Target sequence, NEDD8 from Sordariomycetidae: MLIKVRTLTGKEIELDIESDYKVSQIKEKVEEKEGIPPVQQRLIFGGKQMVDDKTAADYQLEGGSTLHLVLALRGGC

Starting design, an 87-residue minibinder: DHLSLREILNKVKEISRLAKSGKLSKKQAINYIRLLEIFINRALDLREAEEKGELEEEEGFSEEDYQAVLNFIFRIIDMLNAIIKAQ

Co-folded model of the target and the binder:
């Protein structure tokens, strides 16, 4: 499925993922395109911070879903 | 650094009014986006602290309240980015 990751500057990154992808794998895809280490990424969908060990299906992601990418100010916690 | 979710919401409401005023410069809009990133990180840290029992529920903020504040911030960022692109 194709999803979008939107940065705070309004840039959109399109990712092709599977429903069984873990959030950590989504962050790795973001790193491939933007060079941002996963530990510095906070991914947010529907106002919820996404947890690395959960999957796209756990957050009910669909084709056309938009995630928000926020950079962690304190080392990716 | 010590902001409560209520204080964040109040500051975000003020930024929303300024964004709707049509009077923000491109430079001001960029600076407000940087400030809003700080508020997002603080709200996420507060949410995490509440889940660990480090904050009392006496403040009356549910998971849905955190979600609403974050979604509000993202809408304001969209407005600010539109201001930047229009200039």
């Amino acid at each position: 499925m194709l999803i979008k990751v939107r940065t705070l500057t309004g840039k959109e990154i399109e990712l092709d993922i599977e429903s069984d992808y873990k959030v950590s794998q989504i962050k790795e895809k973001v790193e491939e395109k933007e060079g941002i280490p996963p530990v510095q990424q906070r991914l947010i969908f529907g106002g919820k911070q996404m947890v690395d060990d959960k999957t796209a299906a756990d957050y009910q992601l669909e084709g056309g879903s938009t995630l928000h990418l926020v950079l962690a100010l304190r080392g990716g916690c | 650094d010590h902001l409560s979710l209520r204080e964040i919401l109040n500051k975000v409401k003020e930024i929303s009014r300024l964004a709707k005023s049509g009077k923000l410069s491109k430079k001001q809009a960029i600076n407000y986006i940087r400030l809003l990133e700080i508020f997002i990180n603080r709200a996420l840290d507060l949410r995490e602290a509440e889940e660990k029992g480090e904050l009392e529920e006496e403040e009356g903020f549910s998971e849905e309240d955190y979600q609403a504040v974050l979604n509000f911030i993202f809408r304001i960022i969209d407005m600010l980015n539109a201001i930047i692109k229009a200039q």

The site centred on a hydrophobic patch formed by the target's Leu8, Ile44, His68 and Val70. Around it lay Arg6, Arg42, the loop from Gly46 to Gln49, and the stretch from Leu71 to Leu73 that leads into the tail. The binder covered this surface with its second and third helices. All structures and binding outcomes described here were computed, not measured. Each mutant was made from the best design so far and compared with it, and its swaps were carried forward only where stated.

## Mutant 1: Glu37 to His

When the binder's Glu37 was swapped for His, it was predicted to bind the target better. In helix 2, the glutamate had touched the target's Leu8 and hydrogen-bonded to the backbone of Leu71. Histidine kept both contacts and also lay against Leu71 and Leu73, which suggested that a ring suited these leucines better than a carboxylate did. Elsewhere, the binder's Glu48 gained a hydrogen bond to the target's Gln49, while its Ile33 eased away from Leu8. This became the best design so far.

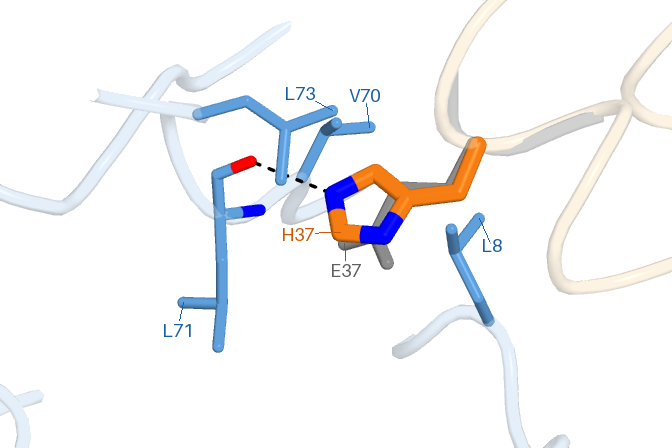
Glu37 to His, with the old side chain in gray, the new one in orange and the target's Leu8, Val70, Leu71 and Leu73 in blue. The close-ups each come from a single predicted structure, whose polar contacts are dashed; only those that persist from model to model count as bonds in the text.

## Mutant 2: Asp45 to Arg, Gln67 to Gly

Given Asp45 to Arg and Gln67 to Gly, binding was expected to diminish. Asp45 of helix 2 had formed a salt bridge with the target's Arg42. Arginine brought a like charge and bonded to the backbone of the target's Leu73 instead. In helix 3, glycine gave up most of the contact with the target's Gly47, and the binder also lost its bond to Gln49. Either swap could have been responsible.

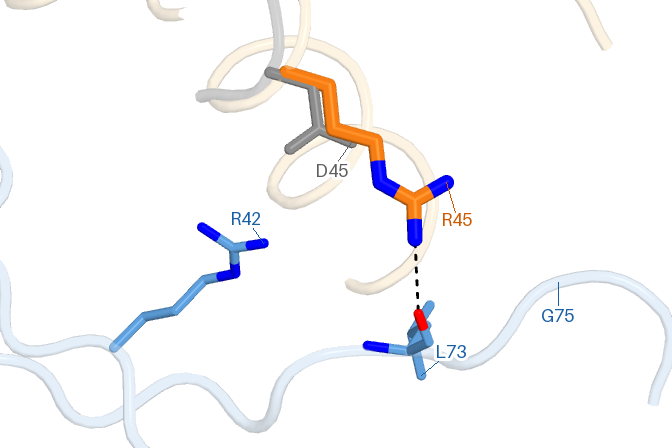
Asp45 to Arg, with the target's Arg42, Leu73 and Gly75.

## Mutant 3: His37 to Glu, Ile77 to Thr

His37 to Glu with Ile77 to Thr weakened predicted binding. Glutamate touched the target's Val70 but no longer packed against Leu71 and Leu73, and the binder's Glu48 lost its links to Arg42 and Gln49. Thr77, in helix 3, still met the target's Leu8. Undoing the first swap probably contributed, though the more polar threonine may also have had a cost.

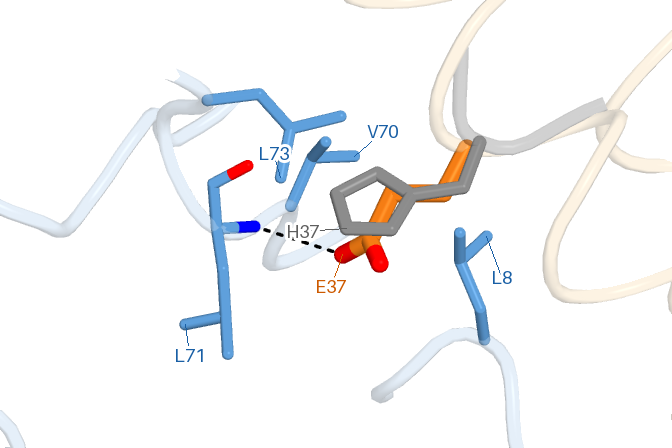
His37 to Glu, with the target's Leu8, Val70, Leu71 and Leu73.

## Mutant 4: Asp78 to Glu

Asp78 to Glu yielded a binder modelled as equivalent to the best design so far. Both acids reached from helix 3 to form a salt bridge with the target's Arg6, so the extra methylene apparently added nothing.

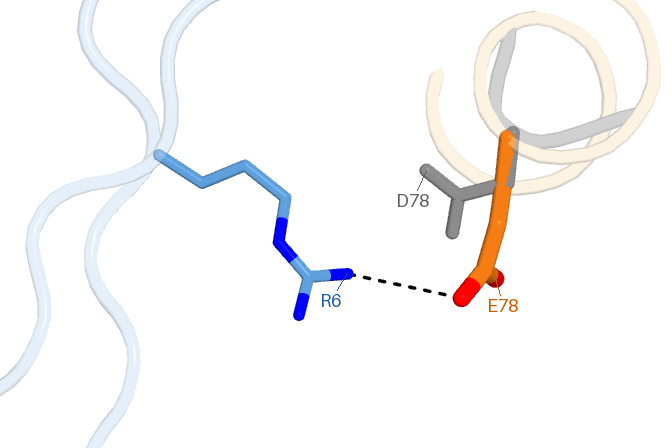
Asp78 to Glu, with the target's Arg6.

## Mutant 5: Ile33 to Arg

The affinity of the Ile33 to Arg mutant was estimated to be close to that of the best design so far. In helix 2, isoleucine had only grazed the target's Leu8. Arginine rested against neighbouring Thr9, a contact that brought no evident benefit.

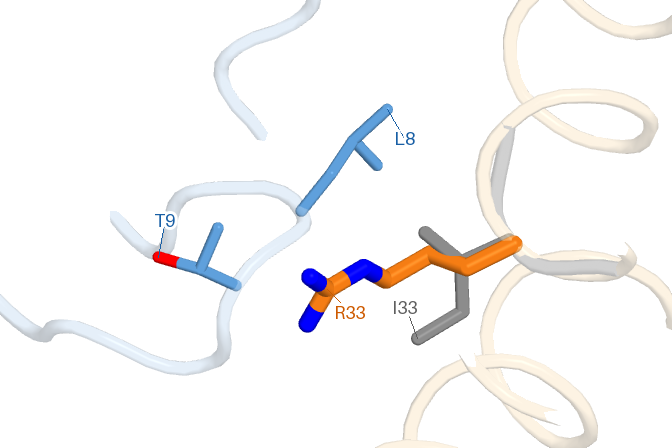
Ile33 to Arg, with the target's Leu8 and Thr9.

## Mutant 6: Ile38 to Ser, Glu48 to Gly

With Ile38 changed to Ser and Glu48 to Gly, the binder was predicted to bind worse. Both swaps shortened side chains on helix 2. Serine scarcely reached the target's Leu73, against which isoleucine had packed, and glycine removed a salt bridge to Arg42 and a hydrogen bond to Gln49. The binder's Asn41 also lost a bond to the Leu73 backbone. The costs of these nonpolar and polar losses could not be separated.

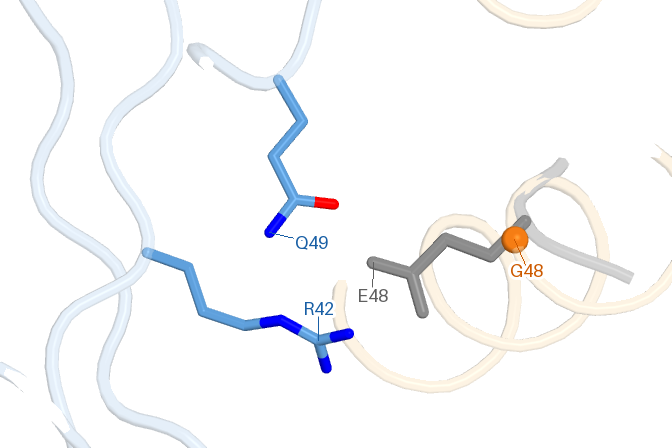
Glu48 to Gly, with the target's Arg42 and Gln49.

## Mutant 7: Glu50 to Val, Ile77 to Val

Given Glu50 to Val and Ile77 to Val, binding was expected to improve. Position 50, in helix 2, made no lasting contact with the target before or after, and Val77 sat against the target's Leu8 as isoleucine had. The contacts did not explain the gain, and neither swap was tested alone. Both were carried forward in the new best design so far.

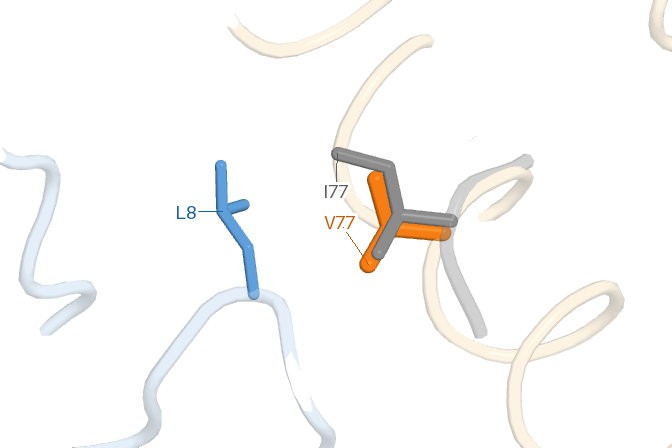
Ile77 to Val, with the target's Leu8.

## Mutant 8: Ile33 to Arg

Ile33 to Arg, now alongside the two valines, had no appreciable effect on predicted binding. It again exchanged a glancing touch on the target's Leu8 for contact with Thr9.

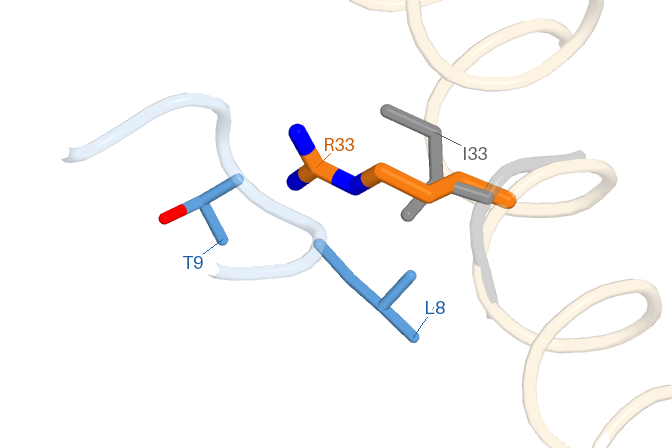
Ile33 to Arg, beside the target's Leu8 and Thr9.

## Mutant 9: Glu63 to Lys

Glu63 to Lys gave computed binding on a par with the best design so far. This helix 3 glutamate had only brushed the target's Lys48, and lysine made no stable contact. The charge reversal probably had little to disrupt.

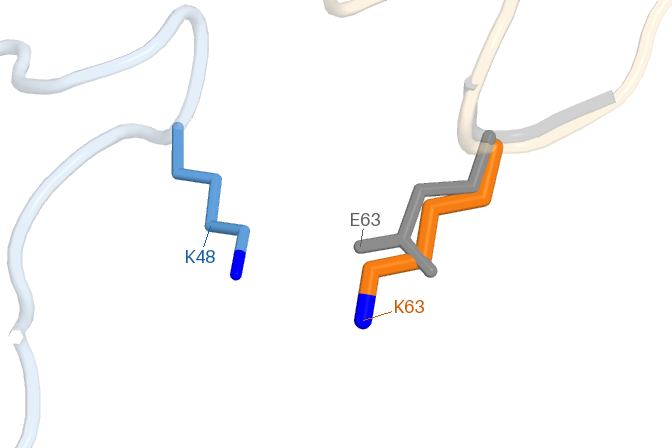
Glu63 to Lys, with the target's Lys48.

## Mutant 10: Asn10 to Asp, Lys85 to Arg

With Asn10 to Asp and Lys85 to Arg, estimated affinity stayed near that of the best design so far. Position 10, in helix 1, did not engage the target in either form. Late in helix 3, Arg85 touched the target's Gly10 and hydrogen-bonded to its backbone, where lysine had found no steady partner. The added contacts brought the pair no predicted advantage.

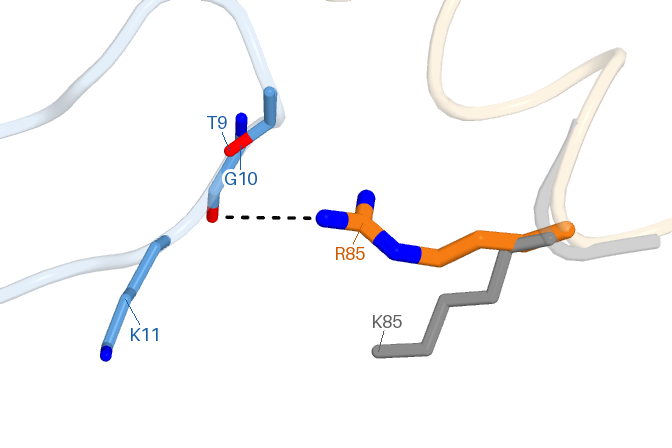
Lys85 to Arg, with the target's Thr9, Gly10 and Lys11.

## Mutant 11: Asp45 to Ser, Asn71 to Tyr

When Asp45 was changed to Ser and Asn71 to Tyr, the binder was predicted to bind less well. Neutral serine could not keep the salt bridge to the target's Arg42. In helix 3, tyrosine lost asparagine's hydrogen bond to the backbone of the target's Gly47 and found no replacement. Each helix thus gave up a polar anchor, and either loss may have mattered.

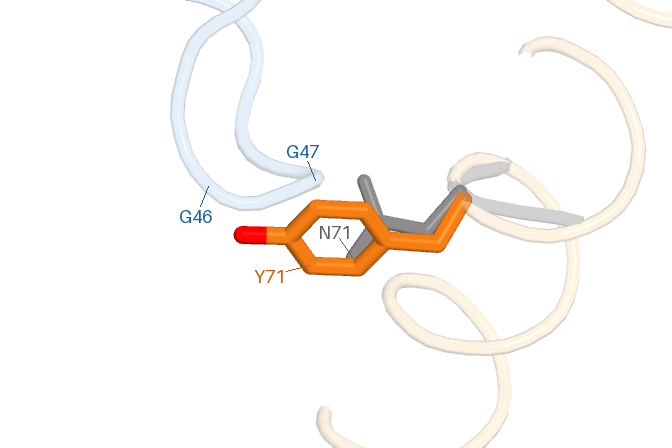
Asn71 to Tyr, with the target's Gly46 and Gly47.

## Mutant 12: Ile33 to Arg, Gln67 to Ala

Given Ile33 to Arg and Gln67 to Ala, expected binding was essentially unaltered. Arg33 met the target's Thr9, and alanine preserved glutamine's packing against Gly47 and Lys48. That lysine also gained a contact with the binder's Glu63 and a salt bridge with its Glu64.

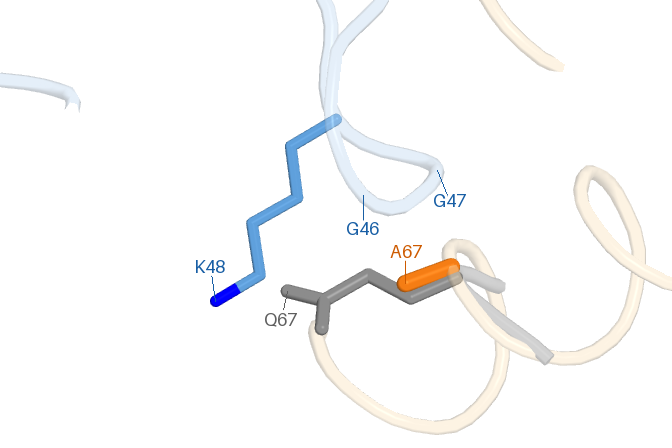
Gln67 to Ala, with the target's Gly46, Gly47 and Lys48.

## Mutant 13: Asp78 to Glu

Asp78 to Glu, retried in the design carrying Val50 and Val77, left predicted binding about the same. This time glutamate hardly reached the target's Arg6, which suggested that aspartate's salt bridge there contributed little.

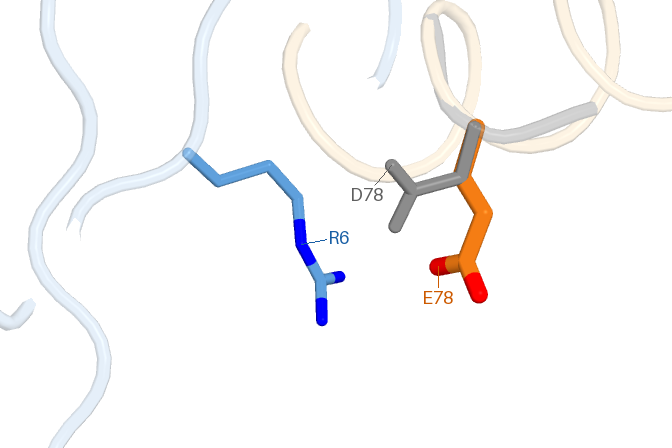
Asp78 to Glu, beside the target's Arg6.

## Mutant 14: Gln67 to Ala, Leu70 to Ile

Gln67 to Ala with Leu70 to Ile yielded a binder modelled as comparable to the best design so far. Both helix 3 positions stayed against the target's Gly47, and Ala67 still touched Lys48. The binder's Glu63 gained a salt bridge to that lysine, while its Leu44 lost contact with the target's Gln49. These changes may have been minor or may have cancelled out.

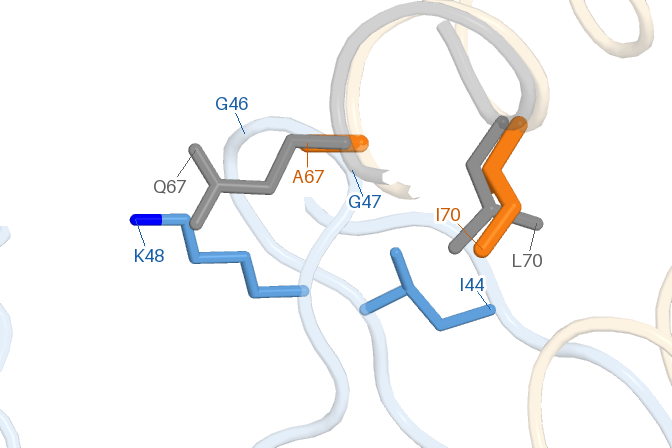
Gln67 to Ala and Leu70 to Ile, with the target's Ile44, Gly46, Gly47 and Lys48.

## Mutant 15: Ile40 to Phe, Glu48 to Phe

With Ile40 to Phe and Glu48 to Phe, affinity was estimated to be far lower than that of the best design so far. Ile40 of helix 2 had rested on the target's Leu8 and Val70, whereas the ring left Leu8 for Ile44. Phe48 lost the glutamate's links to the target's Arg42 and Gln49. The binder's Leu44, Asn71 and Phe74 also lost their respective contacts with the target's Gln49, Gly47 and Ile44. A bulky ring at position 40 may have crowded the interface, but its effect was not separated from the loss of the acid.

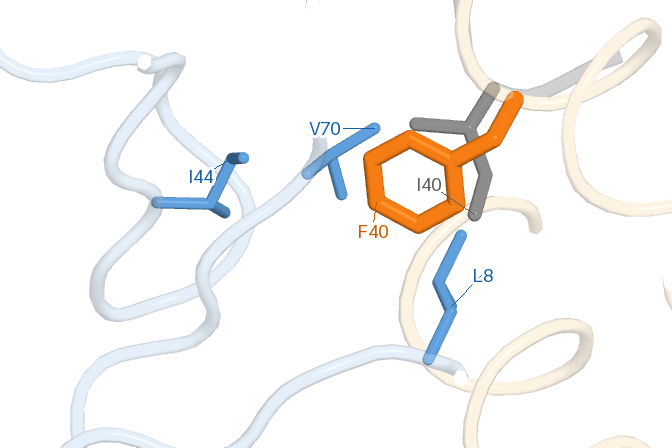
Ile40 to Phe, with the target's Leu8, Ile44 and Val70.

## Mutant 16: Gln67 to Ala

When Gln67 to Ala was made alone, the binder was predicted to bind about equally well. Packing against the target's Gly47 and Lys48 survived, and the binder's Glu63 and Glu64 engaged that lysine. The glutamine's amide therefore seemed dispensable.

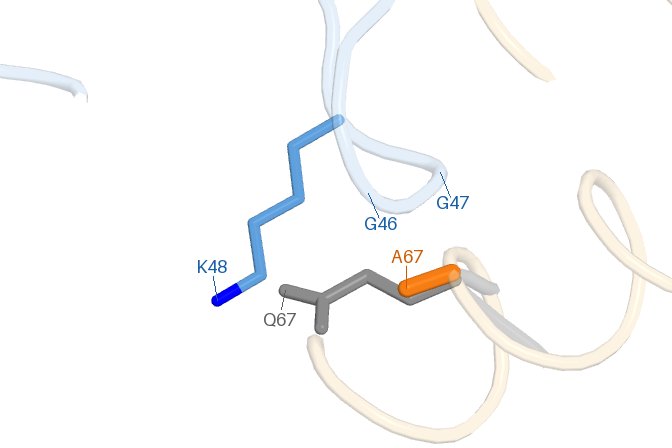
Gln67 to Ala, beside the target's Gly46, Gly47 and Lys48.

## Mutant 17: Ile33 to Arg, Leu55 to Ile

Given Ile33 to Arg and Leu55 to Ile, little change in binding was expected. Position 33 once more shifted from the fringe of the target's Leu8 to Thr9. Position 55 lay in a binder loop, where neither side chain held on to the target.

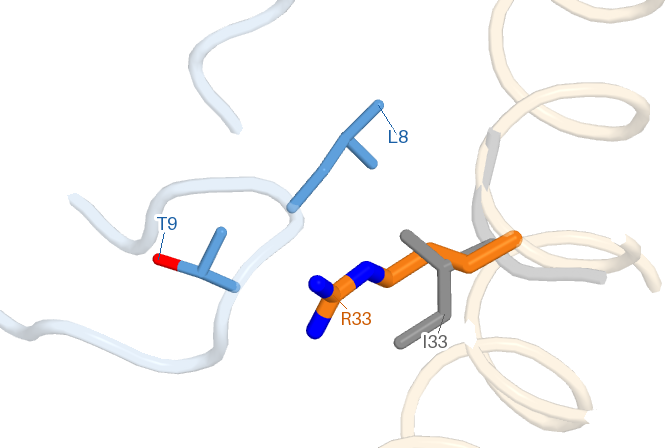
Ile33 to Arg, near the target's Leu8 and Thr9.

## Mutant 18: Gln67 to Gly, Phe74 to Tyr

Gln67 to Gly with Phe74 to Tyr weakened modelled binding. Phe74 of helix 3 had spanned the target's Leu8, Ile44, His68 and Val70, but tyrosine missed Val70. Gly67 kept only a faint touch on the target's Gly47, and the binder's Glu48 and Asn71 lost their hydrogen bonds. The hydroxyl may have suited the hydrophobic patch poorly. Alternatively, glycine, which lacks alanine's methyl group and its preference for helices, may have loosened the fit.

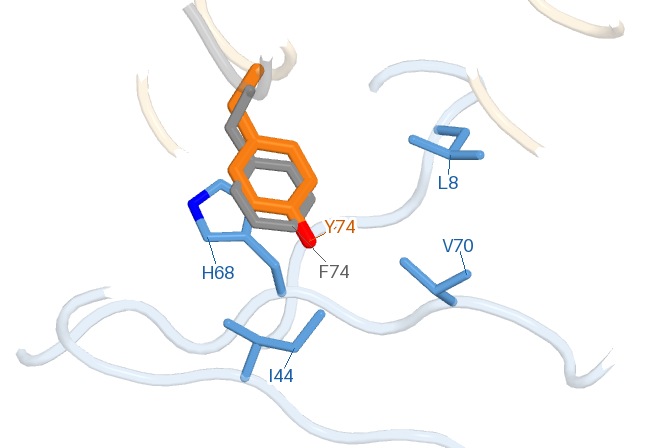
Phe74 to Tyr, with the target's Leu8, Ile44, His68 and Val70.

## Mutant 19: Asn41 to Glu

Asn41 to Glu yielded a binder predicted to hold the target more loosely. From helix 2, asparagine had hydrogen-bonded to the target's Arg42 and the backbone of Leu71. Glutamate kept the packing against Ala72 and Leu73, formed a salt bridge with Arg42 and bonded to the Leu73 backbone. However, the Leu71 bond disappeared, as did the one from the binder's Glu48 to Gln49. An amide can both donate and accept hydrogen bonds, whereas a carboxylate only accepts, and the new charge pair apparently did not compensate.

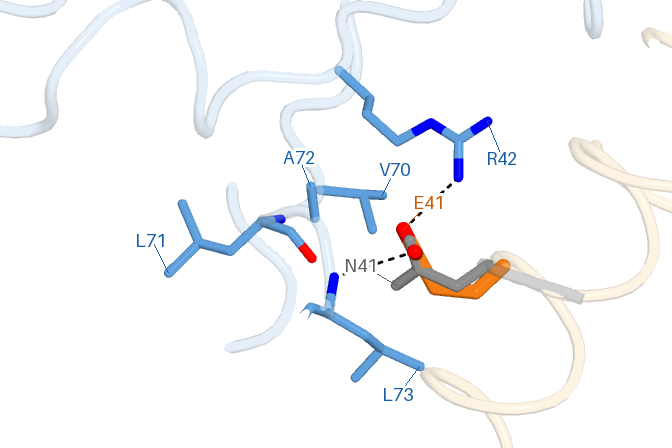
Asn41 to Glu, with the target's Arg42, Val70, Leu71, Ala72 and Leu73.

## The resulting design

The best design overall was mutant 7, which carried Glu37 to His, Glu50 to Val and Ile77 to Val. It was predicted to bind far better than the starting design, and its interface was modelled with confidence.

Final sequence: DHLSLREILNKVKEISRLAKSGKLSKKQAINYIRLLHIFINRALDLREAVEKGELEEEEGFSEEDYQAVLNFIFRIVDMLNAIIKAQ

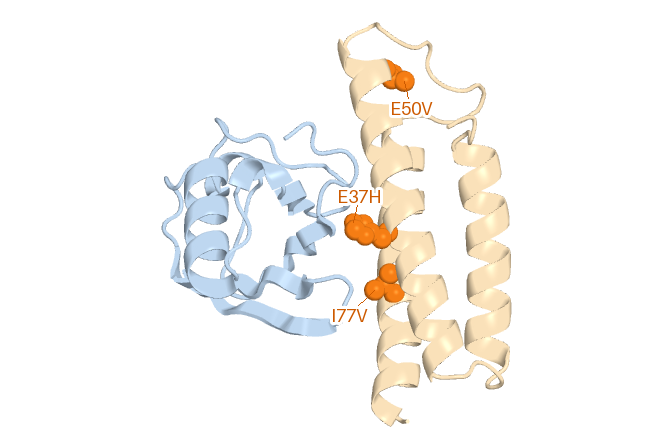
The whole final complex, with the target in pale blue, the binder in pale orange and the side chains that differ from the start as orange spheres.

## What the target wanted

The predictions favored nonpolar cover for the target's Leu8, Ile44 and Val70, supplied by the binder's Ile40, Leu44, Phe74 and Val77. Along the target's Leu71 to Leu73, they favored histidine at binder position 37 and an amide at 41, each preferred to glutamate in a single swap, with hydrophobic Ile38 alongside. The best design also kept acids at 45 and 48 facing the target's Arg42, and Asn71 bonded to the backbone of the target's Gly47. The valines at 50 and 77 were supported only as a pair.

The predictions disfavored mutants that removed those acids or Asn71, or that placed serine at 38, phenylalanine at 40, glycine at 67, tyrosine at 74 or threonine at 77, although all of this evidence came from paired swaps. The swaps tried at binder positions 33, 63, 70, 78 and 85, and alanine at 67, were tolerated without predicted gain. Extra contacts at the rim thus seemed to matter less than the fit over the hydrophobic patch, Arg42 and the start of the target's tail.